# Reading a minibinder interface on a Cryptococcus cupin

A tyrosine, with a flat ring to pack against and a hydroxyl to hydrogen-bond with, is the most distinctive residue at this site on a cupin type-1 domain-containing protein from Cryptococcus. Near it lie a β-strand and several loops rich in leucine and proline.

Target sequence: MSSPTTPHHPLLKADEIDTAPWRTLAHSLKPEAVRTQFSMSDAVGMKNIGVHKSRLEPGKESCLNHYHLNDSEWMYILSGTGTLILIDSSPSLLSQHSLPPGSSLSGPIPPPPKPEDLPREERPLGPGDFVGLEGGAAAARYSHSMIAGPGGLEYLLGGVKTSPNVCTYPE

Starting minibinder, 80 residues: QLTILTMPADSSADEIAAAIEQVLRELGVDAPVRVNGNPNDEITERDGQTTERMEVRGFTVEVIYKEGSKEVVVRVIPNR

Modelled complex:
């Protein structure tokens, strides 16, 4: 295990961020979901909280639609436009949880709904908008992703960084 | 729904088991989990990947070790 290098001063100037080598990230389960980002939190040595500046090219989706059973996360829109896609996947969670430990079945377990049948909501995003996503089982109500509009979308992405990283995908 | 946990490759079997138990509790299942528990677990090896598969109260859980990876991946798959 390598020792960490000397951490950056806690202040990152805007021009340092703008000229940093941003990374292109394609989602492992949905490679067409591509964003670029720079981790400001990593740059200054923060381990428990992630804060990244992120960009989507026009028409790109940020990630496969998901929620986290553990980590809360948030987004703050800096520029451009986009669409927030919310899927209420709580019916799928209830189907998976239909029996408590030690109980006997007394009737049929409802089948999980097909992903395309889950309630879906699309909301416009623009500069100054905030999306906050509390982790835990209640997060299944707001499984999420974003799609950039014609001019792209630039935002801050932040959240708690817990090990393990836990993602649930309703689709 | 598929749930994926990603953990450091140097995580102990007990740490991985505890993480799986916590995720299962959030999914409504309170059951003990053992990783590296015995040779009777379904263990497969293919192309530098070792997968330990187990069944836990309505879920199939796969712990996946990849040669050269810095991460262990766990898949928590609801049974149909």
């Amino acid at each position: 295990m390598s020792s960490p290098t000397t951490p950056h001063h806690p202040l990152l100037k805007a021009d340092e961020i703008d000229t940093a080598p941003w990374r292109t990230l394609a989602h492992s389960l949905k490679p067409e979901a591509v964003r670029t980002q720079f981790s400001m939190s990593d740059a200054v040595g923060m381990k428990n909280i992630g804060v990244h500046k992120s960009r989507l090219e026009p028409g790109k989706e940020s990630c496969l639609n998901h929620y986290h059973l553990n980590d809360s996360e948030w987004m703050y829109i800096l520029s451009g436009t986009g669409t927030l896609i919310l899927i209420d996947s709580s019916p799928s969670l209830l189907s998976q949880h239909s029996l408590p430990p030690g109980s006997s079945l007394s009737g049929p377990i409802p089948p999980p709904p097909k992903p395309e049948d889950l309630p879906r909501e699309e909301r416009p995003l623009g500069p100054g908008d905030f999306v906050g996503l509390e982790g835990g089982a209640a997060a299944a109500r707001y499984s999420h992703s974003m799609i950039a509009g014609p001019g792209g979308l630039e935002y801050l992405l932040g959240g708690v960084k817990t090990s393990p990283n836990v993602c649930t995908y309703p689709e | 729904q598929l749930t994926i946990l990603t953990m450091p490759a140097d995580s102990s079997a007990d740490e991985i088991a505890a993480a799986i138990e916590q995720v299962l509790r959030e999914l409504g299942v309170d059951a003990p989990v053992r990783v590296n528990g015995n040779p009777n677990d379904e263990i497969t090896e293919r192309d530098g990947q070792t997968t330990e598969r187990m069944e836990v109260r309505g879920f199939t859980v796969e712990v996946i070790y990849k040669e050269g990876s810095k991460e262990v991946v766990v898949r928590v798959i609801p049974n149909r």

All structures and binding effects described here were predicted by computer, and none was measured.

In the starting design, the binder's first strand paired with the target's strand, with backbone hydrogen bonds joining binder L2, I4 and T6 to target Y169, C167 and N165, respectively. The binder's first helix rested against target P164, V166 and L69. Each variant was made from the current lead, meaning the best design so far, and compared with it.

## 1. E26H+R57I

Following E26H+R57I, the complex showed improved predicted binding, and this variant became the current lead. On the binder's first helix, E26 had only leaned against target L69. Histidine kept that contact, hydrogen-bonded to target Y67 and packed against Y67, L93 and A137. Nearby, binder Q22 engaged target L69 and N70, while binder L27 left L69.

In a binder loop, R57 had grazed target L99 and G102, and isoleucine found no lasting partner. A polar ring seemed well suited to the largely nonpolar patch around the tyrosine, although this variant could not separate the two mutations.

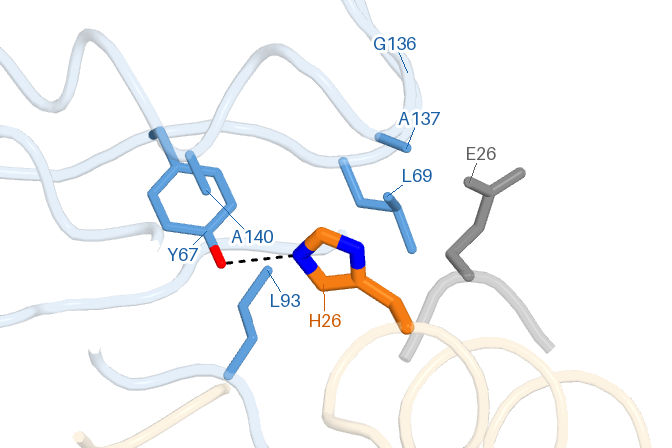
E26H, with the old side chain in gray, the new one in orange, and target residues including Y67, L69, L93 and A137 in blue. Here and below, any dashes link polar atoms that lie close in one sampled model; a bond that most other predictions lack is treated as absent in the text.

## 2. T3I+A19L

If tested, T3I+A19L would be expected to finish far behind the current lead. Binder T3, on the first strand, had hydrogen-bonded to and packed against target T168, while A19 on the binder's helix sat against target P164. The variant could not be placed reliably on the target. Losing a hydroxyl, crowding the proline with a larger side chain, or both might have been responsible.

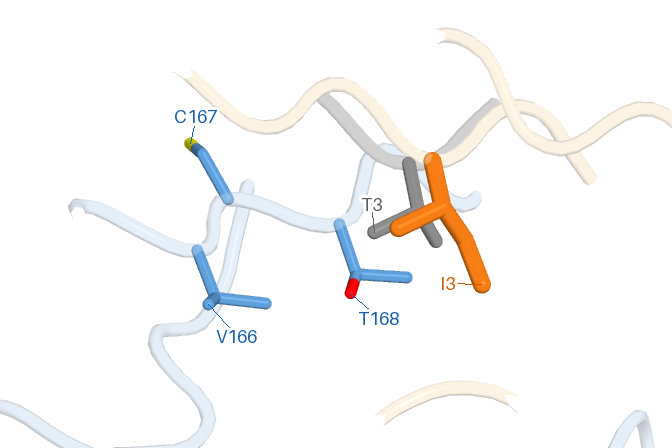
T3I beside target V166, C167 and T168.

## 3. L5I

In the model, L5I appeared to leave the binder better at binding its target, and it was carried forward. Leucine on the binder's first strand had only brushed target N165 and V166, whereas isoleucine settled against V166. Isoleucine branches close to the backbone and generally favors β-strands, so it may have both improved the fit and steadied the pairing.

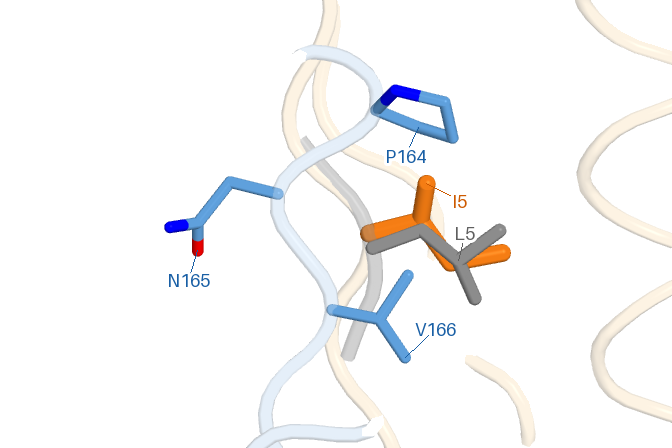
L5I with target P164, N165 and V166.

## 4. I57R

The I57R mutant was classed as neutral for predicted affinity, so the lead kept isoleucine. That binder loop residue had made glancing contact with target H97. Arginine lay against target L105 and hydrogen-bonded to its backbone, while binder T3 lost its packing against target T168. Since restoring arginine cost nothing apparent, E26H probably explained the first variant's gain.

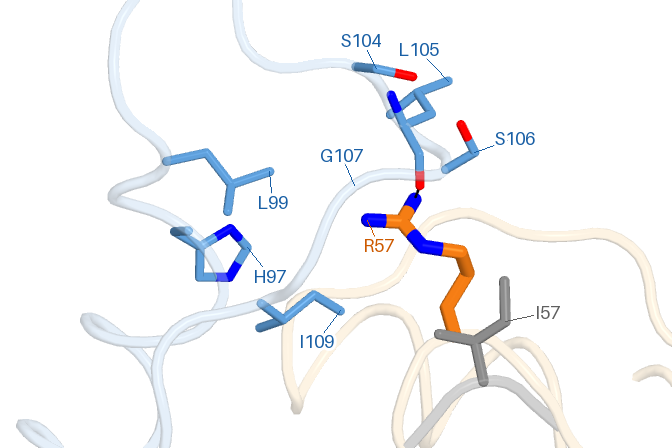
I57R near target H97, L99 and L105.

## 5. T6S

With T6S, computed binding was essentially unaffected, and the mutation was not kept. Both residues made the same backbone hydrogen bond from the binder's first strand to target N165. That bond needs no particular side chain, which may be why threonine's methyl group was dispensable.

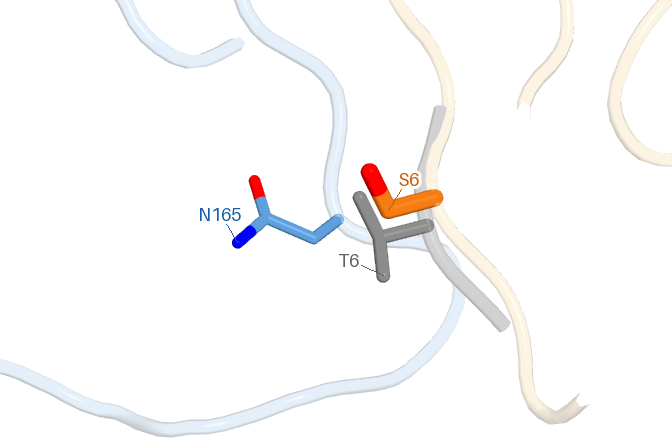
T6S opposite target N165.

## 6. T3M

Following T3M, predicted binding was severely impaired. Methionine on the binder's strand still touched target T168 but lost the hydrogen bond that threonine had made. This single mutation showed how sensitive position 3 was. The likely reason was the missing hydroxyl, perhaps compounded by trading a short, strand-favoring side chain for a long, flexible one.

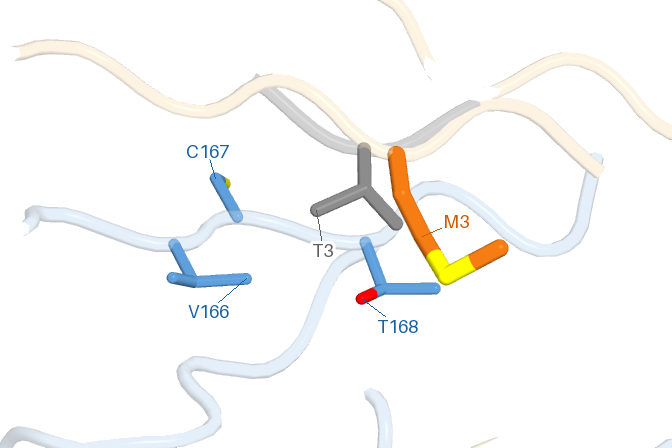
T3M alongside target V166, C167 and T168.

## 7. M7Q+H26S

Put to the test, M7Q+H26S would be expected to trail the current lead by a wide margin. Binder H26 had hydrogen-bonded to target Y67 and contacted L69, L93 and A137, but the much smaller serine reached only L69. On the binder's strand, glutamine kept methionine's contact with target P164, though an amide is a more polar partner for that ring. The lost contacts pointed to position 26, without clearing M7Q.

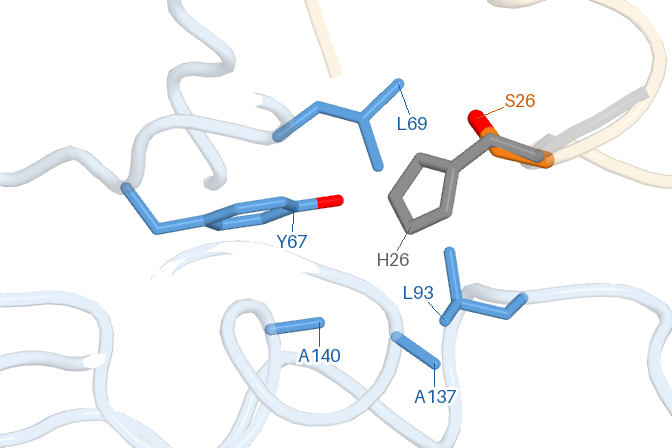
H26S among target Y67, L69, L93 and A137.

## 8. T3S+H26Q

The T3S+H26Q mutant was classed as strongly reducing predicted affinity. Serine at binder position 3 preserved the hydrogen bond to target T168 but no longer packed against it. Glutamine at binder position 26 touched target L69 and A137, yet lost L93 and the bond to Y67. A flexible amide may have been a poor substitute for histidine's ring, and serine may have supported the strand less well. Either could have driven the drop.

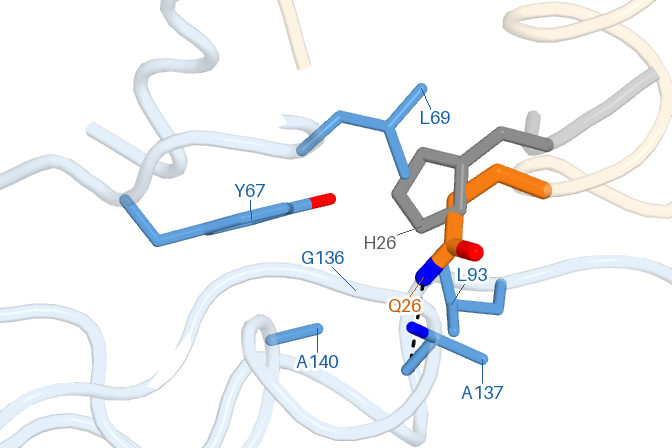
H26Q with target Y67, L69, L93 and A137.

## 9. L2K

In the model, L2K appeared to leave binding no better or worse, and the lead retained leucine. Lysine at the start of the binder's first strand maintained the backbone hydrogen bond to target Y169. As at position 6, the main chain seemed to do the work, here even with a charge added.

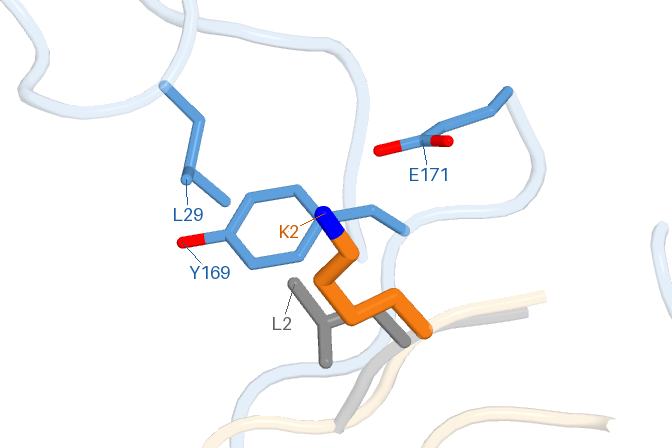
L2K near target L29, Y169 and E171.

## 10. H26L+L27H

With H26L+L27H, computed binding was diminished. On the binder's helix, L26 kept nonpolar contacts with target L69 and L93 but lost A137 and the hydrogen bond to Y67. Binder H27 rested against target L93, which leucine had only skimmed.

Binder G28 also gained a backbone hydrogen bond to target L94, while binder V23 lost contact with target V166. The new interactions apparently did not repay the losses, though neither mutation was isolated.

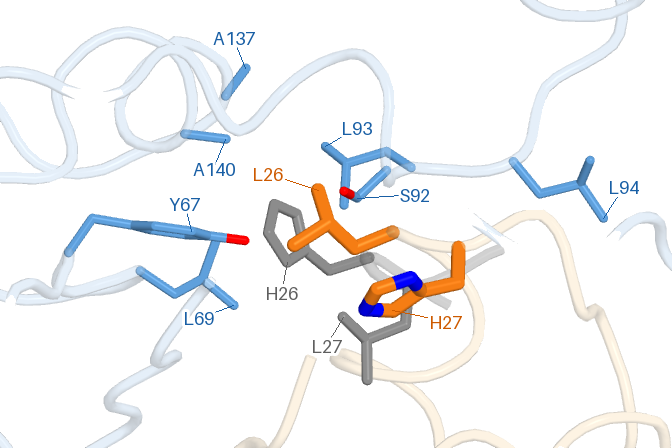
H26L+L27H beside target Y67, L69, L93, L94 and A137.

## 11. T3K+I4N

Following T3K+I4N, predicted binding fell sharply. Binder T3 had hydrogen-bonded to target T168, and binder I4 had paired with the backbone of target C167 while leaning on Y169. No trustworthy arrangement of the new complex emerged. Replacing two adjacent β-branched residues with lysine and asparagine plausibly undermined the strand pairing.

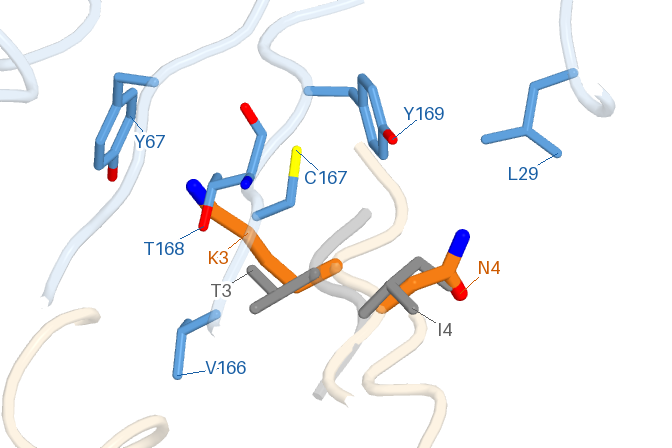
T3K+I4N laid onto the earlier design's pose, with target C167, T168 and Y169.

## 12. I4Y

If tested, I4Y would be expected to come out level with the current lead, and it was not adopted. Tyrosine on the binder's strand preserved the backbone bond to target C167 and the packing against Y169, and also reached target L29. Binder L27 gained a backbone bond to target L94. There seemed to be room for an aromatic ring, but the added contacts brought no clear benefit.

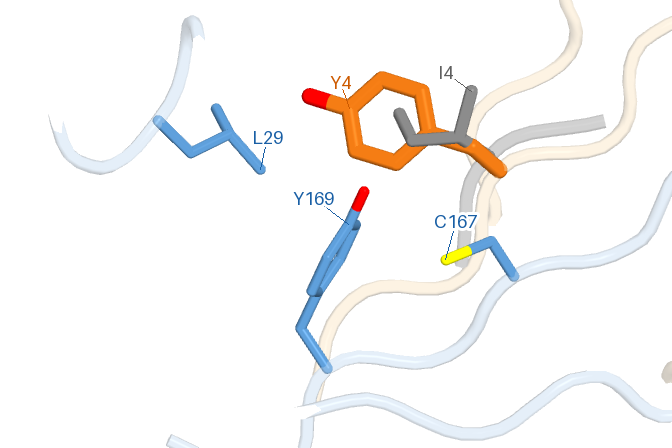
I4Y with target L29, C167 and Y169.

## 13. L27Y+I57R

In the model, L27Y+I57R appeared to leave binding about where it was, so the lead stood. Tyrosine on the binder's helix made fuller contact with target L93 than leucine had. In the binder's loop, arginine exchanged isoleucine's faint touch on target H97 for packing against S106 and a hydrogen bond to its backbone.

Binder V29 also met target I109, while binder T3 stopped packing against target T168. Arginine's partner differed from that in variant 4, suggesting it had no fixed anchor.

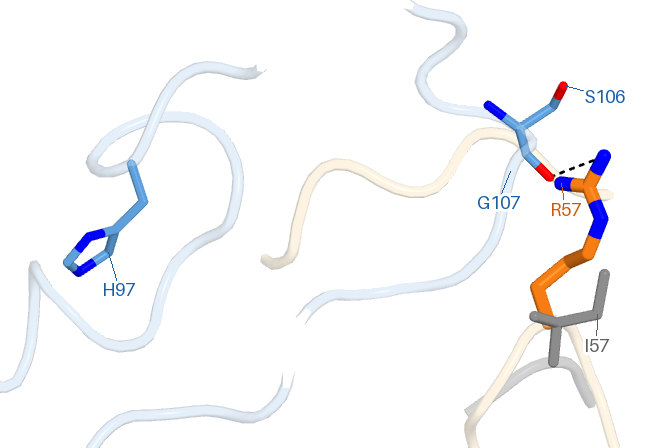
I57R near target H97, S106 and G107.

## 14. Q1V

The Q1V mutant was classed as neutral for predicted affinity and was set aside. In the lead, the binder's N-terminal glutamine had rested on target T168. The shorter valine only grazed target Y169, and binder T3 also lost its packing against T168. These contacts seemed to contribute little.

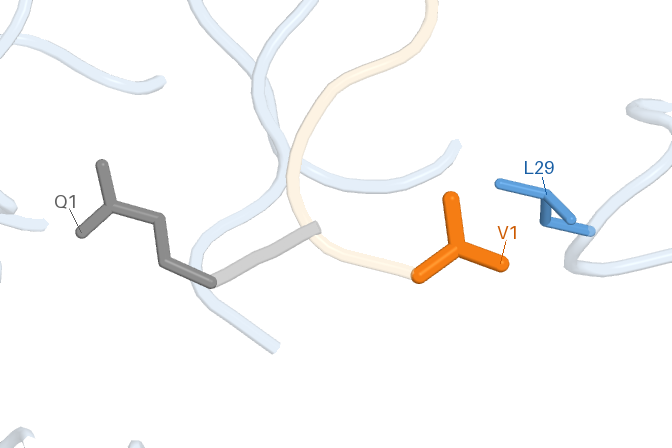
Q1V near target L29, with the old binder laid onto the new pose.

## 15. Q1M+I57R

With Q1M+I57R, computed binding was enhanced, and both mutations were kept. Binder M1 retained glutamine's contact with target T168 and also lay against S92. Binder R57 merely brushed target I109 in place of H97, and binder T3 again lost its packing against target T168.

Because I57R alone had been neutral on the same lead, Q1M was the likelier source of the gain. Methionine's long, nonpolar side chain may have bridged the target's helix and strand in a way that valine could not.

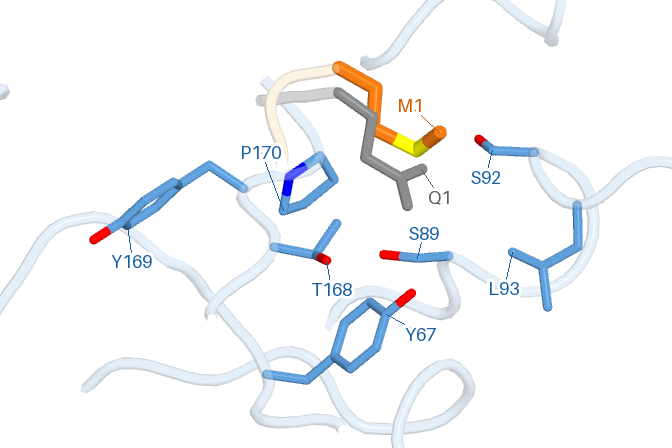
Q1M among target Y67, S92, L93 and T168.

## What this target wants from a binder

Variant 15 was the best overall, with far better predicted binding than the start. With position 57 back to arginine, its net change was Q1M+L5I+E26H.

Final sequence: MLTIITMPADSSADEIAAAIEQVLRHLGVDAPVRVNGNPNDEITERDGQTTERMEVRGFTVEVIYKEGSKEVVVRVIPNR

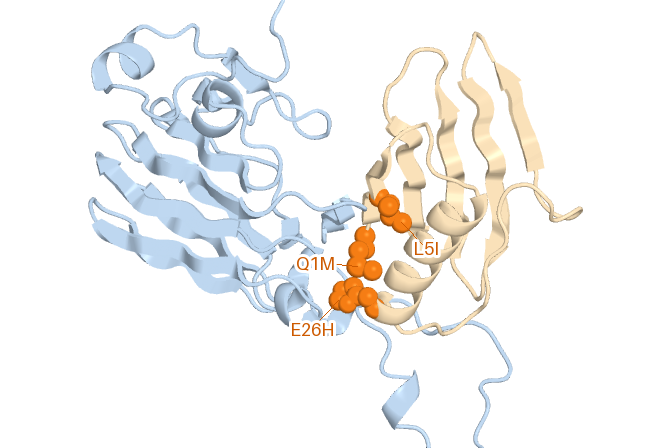
The final complex, with the target in pale blue, the binder in pale orange, and side chains that differ from the start as orange spheres.

The predictions favored a binder strand paired with target N165 through Y169. Binder positions 2, 4 and 6 supplied the backbone bonds and tolerated lysine, tyrosine and serine, respectively. Between them, the preference was for threonine at 3, hydrogen-bonding to target T168, and isoleucine at 5, against target V166. Methionines flanked this stretch, at position 1 against target S92 and T168 and at position 7 against target P164.

On the binder's helix, the predictions favored histidine at 26, a polar ring able to bond with target Y67 while fitting among L69, L93 and A137. Binder A19, Q22 and V23 completed that face, and binder R80 met target P111 and P112, though their individual importance went untested.

Above all, the predictions argued against replacing binder T3 or H26. Every variant that did so fell behind, although only T3M was tried alone. They also gave little reason to pursue extra contacts from binder positions 4, 27 or 57, where touching more of the target did not reliably improve modelled binding.